Researcher: The target is the exclusion-determining protein from the Pseudomonas syringae group: MLNDTTDALRDPAYFSPGEGYEFFQQNAGKYLGIDTRNGTILYVHRIRKGQVDVVALTMDDWTNCEVEGTNIFRLYTKYSDVPRLEIKTPWAERWYDTIGAMKHKQYSTPRPFSMYVAEHIEKLERDNNIHIPKVS

The starting antibody Fv is: VH: EVQLVESGGDLVKPGGSLKLSCAASRFTFSDYTMSWVRQTPDKRLEWVATIFPGRGKTYYPDSVKGRFTISRDNAKNTLYLQMSSLRSEDTAMYYCARDNIVSMDYWGQGTSVTVSS VL: DVVMTQTPLSLPVSLGDQASISCRSSQSLDADDDEQPLHWYLQKPGQSPKVLMYKATNRASGVSDRFSGSGSGTDFTLKISRVEAEDLGVYFCSQDLNDKDTFGAGTKLELK

Predicted starting complex, target first:
Amino acid sequence: MLNDTTDALRDPAYFSPGEGYEFFQQNAGKYLGIDTRNGTILYVHRIRKGQVDVVALTMDDWTNCEVEGTNIFRLYTKYSDVPRLEIKTPWAERWYDTIGAMKHKQYSTPRPFSMYVAEHIEKLERDNNIHIPKVS
Amino acid sequence: EVQLVESGGDLVKPGGSLKLSCAASRFTFSDYTMSWVRQTPDKRLEWVATIFPGRGKTYYPDSVKGRFTISRDNAKNTLYLQMSSLRSEDTAMYYCARDNIVSMDYWGQGTSVTVSS
Amino acid sequence: DVVMTQTPLSLPVSLGDQASISCRSSQSLDADDDEQPLHWYLQKPGQSPKVLMYKATNRASGVSDRFSGSGSGTDFTLKISRVEAEDLGVYFCSQDLNDKDTFGAGTKLELK
């Protein structure tokens, strides 16, 4: 499920994370990936069977990050439905610093990343007869 | 492909100082964590410093903390290692490395530092 | 500091042999997740180190599927299914738990 969702969303012009720029927290059903060339961030959280949150971010879609302890990374979004993303990772400080360094740089995609993701989610829902709630 | 070119290695006496440079090209230097790793004459690898992008948070092992300073100039795509109070055990080949979030995915060719009386 | 112990330190092989290299950490590299902060590097003769495997089991770009990594906690293994001449060199494991990288002493893969 996580791999199927993330694989369906990969595209060199929108979301193509480099090696080491993806993290799967499989025991919690969570994924975080960043594309440092296109300036796109993807968060996927499988909450339970048939309920998967998919959050597409560009630099204007979030406000700040934090690290709790040594291993909890959080990113605060401007989406009211998902105001905070959280993963547990041994690389929490590296995620914090890497995403923080991207915040004030200019990026672009051919079309808005959120639109690209929304179209692909619709296709996944149709093709697999499942529901993936949209985030706003 | 990523290119990292170290320079500034030399023969120095114990207690001396030396500044190494690493010229980075063919990637967006300011997006990446950068590290220095040394290889001693017995071929062992030892991490010596890391600097994060942006604000430049730095990390060192106890063996060099207080003696070595990593820095970067994002405008010049250059990484530095300022070494002071050098000891014979600092004799090594010093590599510049680019970090992705989890590993050092590209390494330079190295520059040789010898600390000897 | 986490001490990484590699065995063997020297591994003589014939081309086509299967090879197995062990890396053991002085403390568990497990966190509350599935991904291990354990990596493998290959230093070919006359060259600088190059990433081979990351997060214990993931091959770096361009690395042959003859390489596989396994393990968790304190015990990790790198396997080569059929050794080729291009595989000769020194293999290092490393860990980066808590942003304090340490390396094993290396395993030299060499012809008999």

Where does it sit on the target?

Modeller: It covers the target's helix around Arg94 and Asp97, nearby Trp91, and the stretch from Glu19 to Asn27. All structures and binding outcomes here are computed, not measured. Numbering runs sequentially along each chain. I mark antibody residues heavy or light, and the rest are the target's.

Researcher: Does heavy Asn100 to Ile improve recognition of the target?

Modeller: No, predicted recognition worsens sharply. In CDR-H3, heavy Asn100 hydrogen-bonds to the Glu19 backbone and rests against Tyr21. Isoleucine is purely hydrophobic, which may be a poor fit beside this backbone, but the variant cannot be placed reliably, so its contacts are unknown. The starting design remains the incumbent, our best so far.

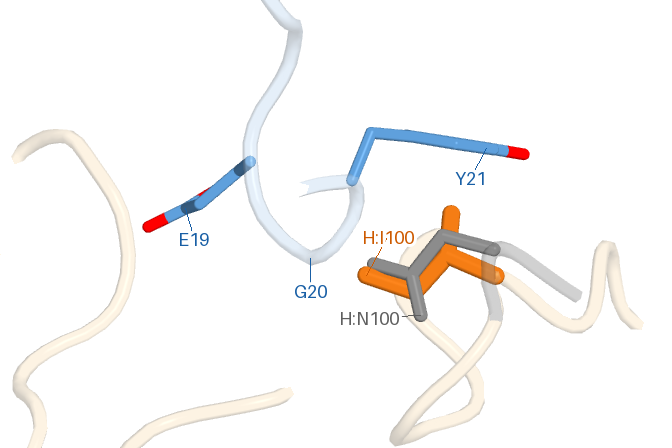
Heavy Asn100 to Ile, with the old side chain gray, the new one orange, and target Glu19, Gly20 and Tyr21 blue. These views use one predicted model apiece and draw its polar contacts as dashes; the text goes by what most predictions agree on, which may be fewer bonds.

Researcher: Heavy Phe52 to Val with heavy Val102 to Ile: gain, loss, or wash?

Modeller: A large predicted loss. Heavy Phe52 in CDR-H2 lies across Glu93, Arg94 and Asp97, while heavy Val102 in CDR-H3 touches Trp91. Again no dependable binding arrangement emerges. Valine might cover too little of the helix, or isoleucine might crowd Trp91, but the two effects cannot be separated.

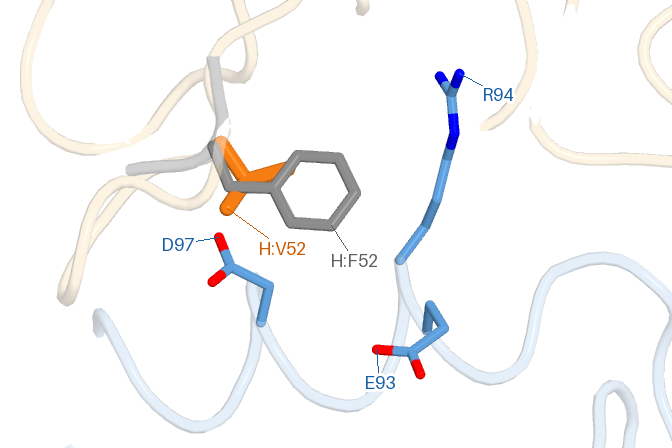
Heavy Phe52 to Val, overlaid on the earlier design's pose beside target Glu93, Arg94 and Asp97.

Researcher: Are heavy Asp31 to Glu, heavy Tyr32 to Phe and light Ser61 to Asn tolerated without loss of affinity?

Modeller: No, predicted affinity falls. In CDR-H1, heavy Glu31 keeps the salt bridge to Lys105 and adds a hydrogen bond to Tyr107, and heavy Phe32 still meets Tyr21. Light Asn61 in CDR-L2 keeps its backbone bond to Glu19 and adds further contact there. These contacts do not explain the decline, and the incumbent stays.

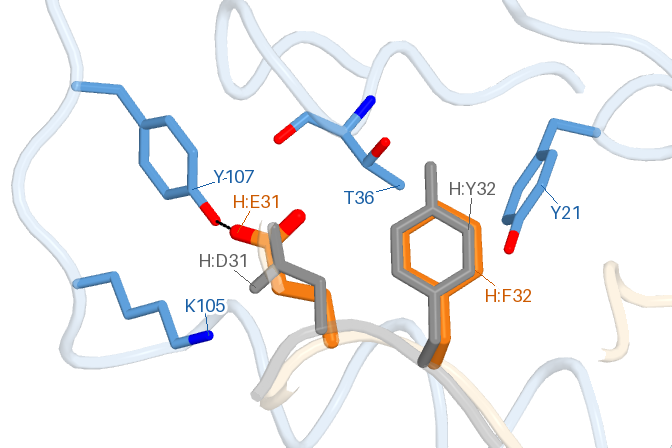
Heavy Asp31 to Glu and heavy Tyr32 to Phe, with target Tyr21, Thr36, Lys105 and Tyr107.

Researcher: Does heavy Gly54 to His confer better recognition?

Modeller: Yes, modelled recognition improves. Heavy Gly54 in CDR-H2 only grazes Ala101. Histidine lies against both Asp97 and Ala101, and there is now a backbone hydrogen bond with Asp97. A side chain here probably fills unused space along the helix. This variant becomes the incumbent.

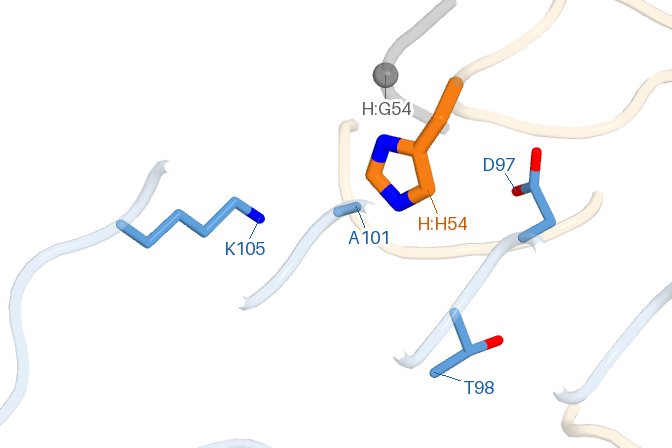
Heavy Gly54 to His, with target Asp97, Thr98, Ala101 and Lys105.

Researcher: Quick check on heavy Asn100 to Asp with light Tyr54 to Pro: gain, loss, or wash?

Modeller: A predicted loss. Heavy Asp100 touches Gly20 and Tyr21 but lacks the bond to the Glu19 backbone. In the framework, light Pro54 gives up the tyrosine's contact with Glu19. A negative charge near that glutamate may be unfavorable, as may the lost ring. Despite new contacts elsewhere, neither mutation is kept.

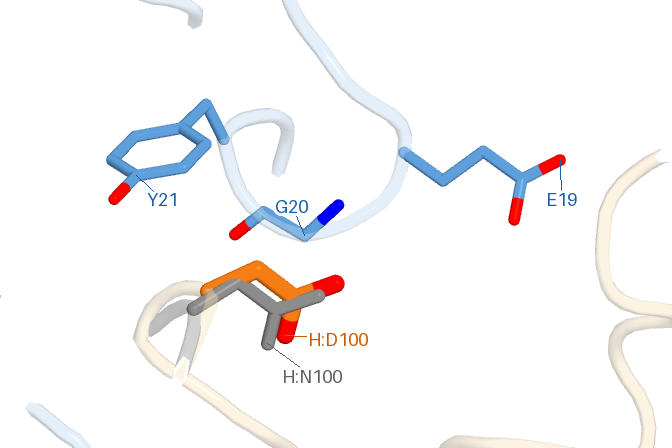
Heavy Asn100 to Asp, with target Glu19, Gly20 and Tyr21.

Researcher: Is heavy Ile101 to Leu tolerated?

Modeller: Yes, with expected affinity about unchanged. Heavy Ile101 in CDR-H3 nestles among Tyr21, Trp91, Trp95 and Thr98. Leucine trades Trp91 for Arg94 and keeps the rest, suggesting that this largely aromatic pocket accepts either hydrophobic shape. The incumbent retains isoleucine.

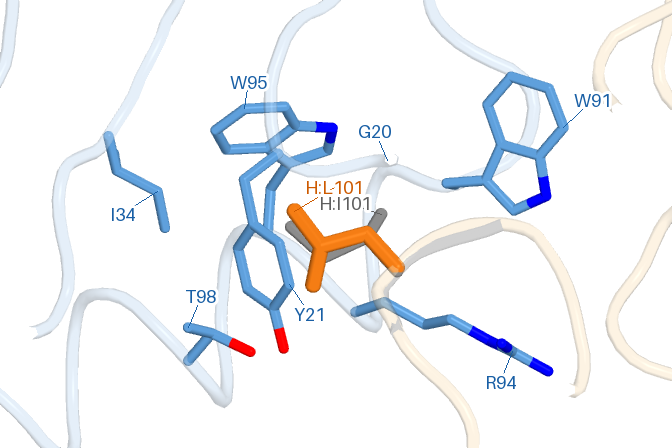
Heavy Ile101 to Leu, among target residues including Tyr21, Trp91, Arg94, Trp95 and Thr98.

Researcher: Do heavy Pro53 to Leu and light Asp33 to Tyr improve recognition?

Modeller: Yes, predicted recognition improves greatly. Heavy Pro53 in CDR-H2 touches Asp97, whereas leucine also reaches Thr98 and Ala101 and gains a backbone hydrogen bond with Asp97. Light Asp33 in CDR-L1 only brushes Gln25 and Asn27, while tyrosine lies along Lys88, Thr89 and Pro90 and hydrogen-bonds to Asn71. Both larger side chains plausibly bury more surface, though neither can be credited alone. Both join the incumbent.

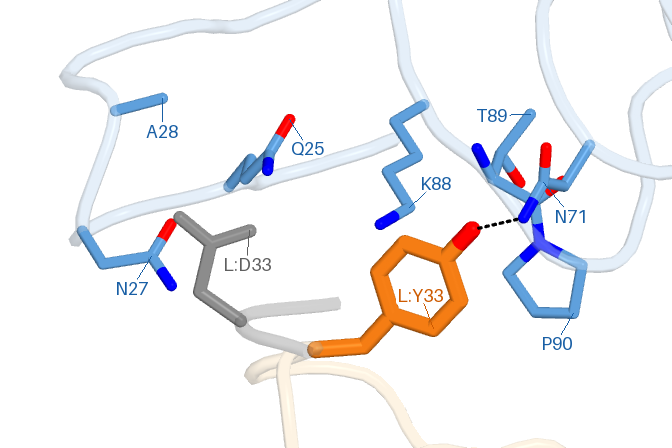
Light Asp33 to Tyr, with target residues including Gln25, Asn27, Asn71, Lys88, Thr89 and Pro90.

Researcher: Heavy Thr33 to Phe, heavy Asn100 to Thr and light Ala31 to Lys: gain, loss, or wash?

Modeller: A computed gain. Heavy Thr33 in CDR-H1 hardly reaches Arg94 and Asp97, and phenylalanine settles against both. Heavy Thr100 stays on Tyr21 and exchanges the Glu19 bond for a backbone bond with Arg94, so the Glu19 bond appears dispensable. Like asparagine, threonine is polar and uncharged, which may matter more. Light position 31 in CDR-L1 makes no lasting contact before or after. All three mutations carry forward, their separate contributions unknown.

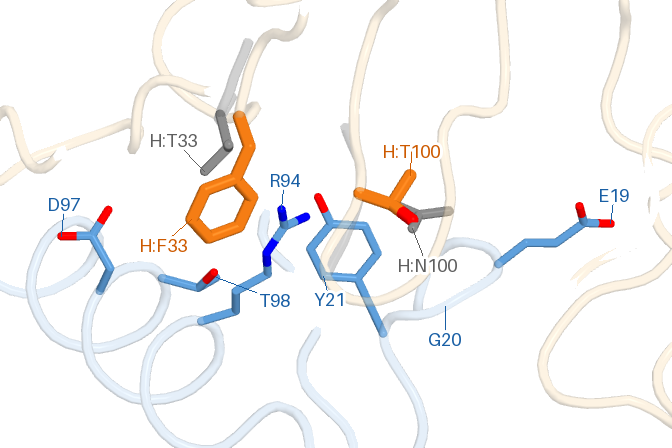
Heavy Asn100 to Thr and heavy Thr33 to Phe, with target residues including Glu19, Tyr21, Arg94 and Asp97.

Researcher: Can the incumbent take heavy Asp99 to Trp, heavy Thr100 to Val and light Asp34 to Asn without losing affinity?

Modeller: No, predicted affinity drops steeply. Heavy Asp99 in CDR-H3 forms a salt bridge with Arg94, which tryptophan can only lean against. Heavy Val100 touches Gly20 and Tyr21, but lacks threonine's hydroxyl and loses the backbone bond with Arg94. Light Asp34 in CDR-L1 bonds to the backbone of Gln26 and Asn27, whereas asparagine merely touches Asn27. Any of these polar losses could be responsible, despite new bonds elsewhere. The incumbent stands.

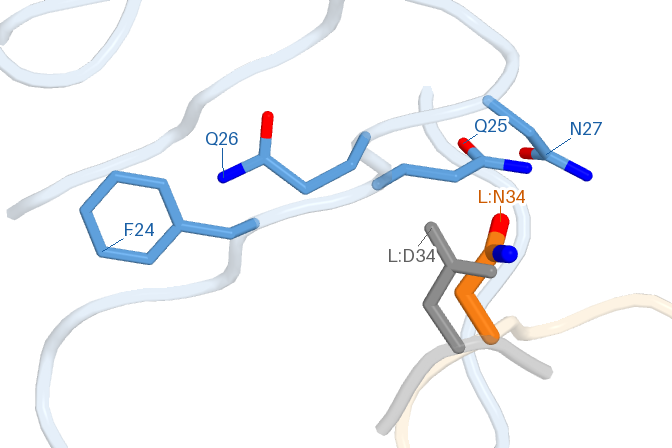
Light Asp34 to Asn, with target Phe24, Gln25, Gln26 and Asn27.

Researcher: Do heavy Arg55 to Ser and light Pro37 to Ile confer improved recognition?

Modeller: No, modelled recognition is essentially unaffected. Heavy Arg55 in CDR-H2 rests on Tyr96, and serine hydrogen-bonds to Asp97 instead. Light Ile37 in CDR-L1 covers Pro90 and Trp91 as proline does. Contacts come and go elsewhere, perhaps balancing out, and neither mutation is adopted.

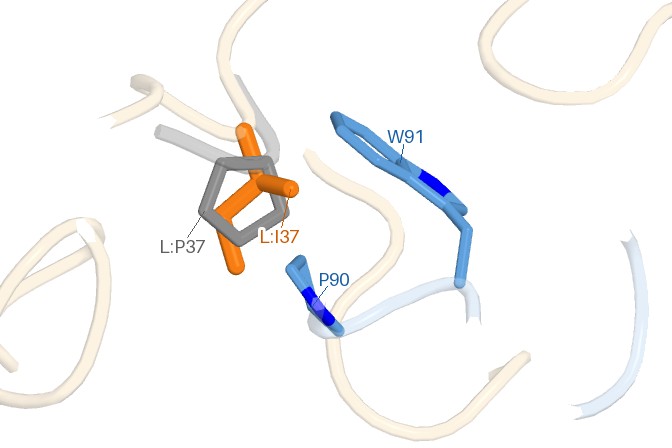
Light Pro37 to Ile, with target Pro90 and Trp91.

Researcher: Quick check on light Asp96 to Tyr: gain, loss, or wash?

Modeller: A predicted wash. Light Asp96 in CDR-L3 touches and hydrogen-bonds to Trp91. Tyrosine touches both Trp91 and Arg94 and moves its hydrogen bond to the arginine, but light Asp99 loses its salt bridge there. That looks like an even trade, and aspartate stays.

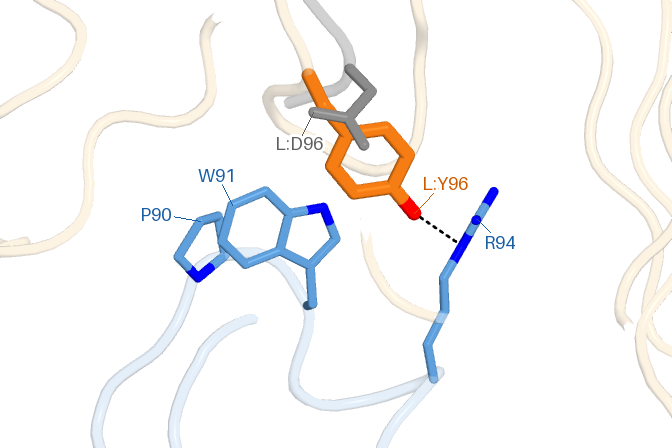
Light Asp96 to Tyr, with target Pro90, Trp91 and Arg94.

Researcher: Is light Asp34 to Met tolerated without loss of affinity?

Modeller: Yes, computed affinity is about the same. Methionine simply touches Asn27, giving up aspartate's contact with Gln25 and its bonds to the Gln26 and Asn27 backbone. Those bonds therefore seem optional, which points toward the heavy mutations in the earlier variant containing light Asn34, without proving it. The incumbent is unchanged.

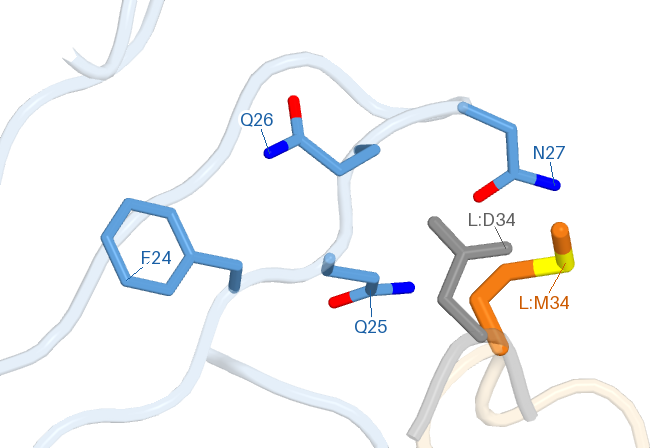
Light Asp34 to Met, with target Phe24, Gln25, Gln26 and Asn27.

Researcher: Does light Ser61 to Thr improve recognition?

Modeller: No, predicted recognition holds about level. Threonine preserves the backbone bond with Glu19 and adds another hydrogen bond to it, while heavy Tyr32 loses touch with Tyr21. As in the variant containing light Asn61, extra bonding to Glu19 comes with no advantage, possibly because water competes for it. Serine remains.

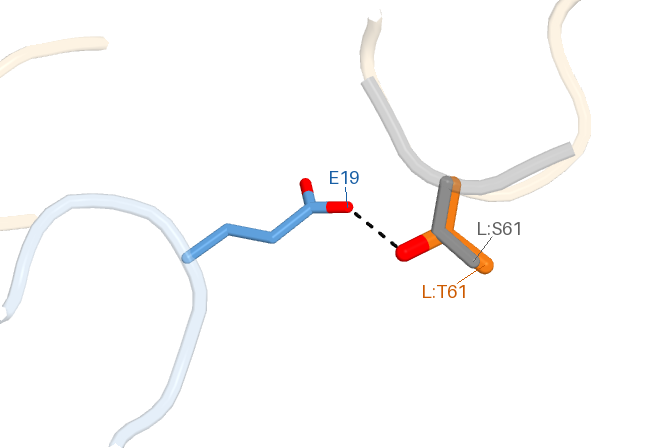
Light Ser61 to Thr, with target Glu19.

Researcher: Heavy Phe52 to Leu with light Arg59 to Glu: gain, loss, or wash?

Modeller: A wash in the predictions. Heavy Leu52 keeps contact with Asp97 but not Glu93 or Arg94. Light Arg59 in CDR-L2 only skims Glu19, and glutamate makes no stable contact. The ring at heavy 52 thus seems unnecessary in this background, although the earlier variant with the shorter valine fares much worse. Neither mutation is kept.

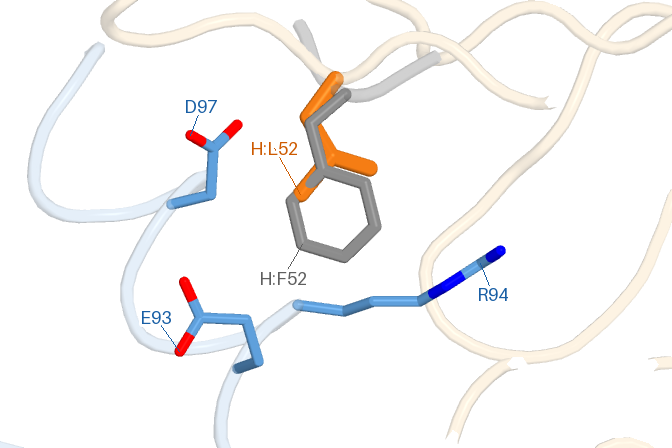
Heavy Phe52 to Leu, with target Glu93, Arg94 and Asp97.

Researcher: Which design is best overall?

Modeller: The incumbent, predicted to bind far better than the start: VH: EVQLVESGGDLVKPGGSLKLSCAASRFTFSDYFMSWVRQTPDKRLEWVATIFLHRGKTYYPDSVKGRFTISRDNAKNTLYLQMSSLRSEDTAMYYCARDTIVSMDYWGQGTSVTVSS VL: DVVMTQTPLSLPVSLGDQASISCRSSQSLDKDYDEQPLHWYLQKPGQSPKVLMYKATNRASGVSDRFSGSGSGTDFTLKISRVEAEDLGVYFCSQDLNDKDTFGAGTKLELK

It carries heavy Thr33 to Phe, heavy Pro53 to Leu, heavy Gly54 to His, heavy Asn100 to Thr, light Ala31 to Lys and light Asp33 to Tyr.

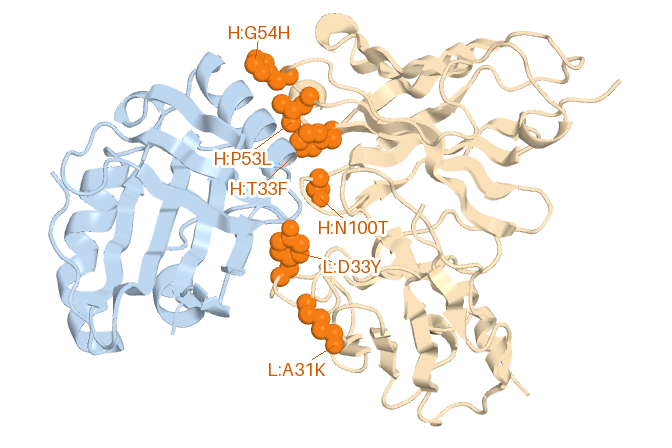
The whole final complex, with the target pale blue, the antibody pale orange, and side chains that differ from the start as orange spheres.

Researcher: So what does this target want from a binder?

Modeller: The predictions favor larger side chains where contact is sparse: phenylalanine, leucine and histidine at heavy 33, 53 and 54 along the helix from Arg94 to Ala101, and tyrosine at light 33 against Lys88 to Pro90. Only the histidine's benefit is isolated.

At the center, they favor isoleucine or leucine at heavy 101 among the target's aromatic rings, and apparently a small, uncharged polar residue at heavy 100. The best design also retains complementary charges, with heavy Asp99 and light Asp99 on Arg94, heavy Lys57 on Glu93, and heavy Asp31 on Lys105.

Light 34, 37 and 96 and heavy 55 allow some variation, and extra bonds to Glu19 bring no predicted gain. The predictions argue against isoleucine at heavy 100. Less certainly, because these mutations come in combinations, they disfavor valine or aspartate there, tryptophan at heavy 99, proline at light 54, and valine at heavy 52 paired with isoleucine at heavy 102.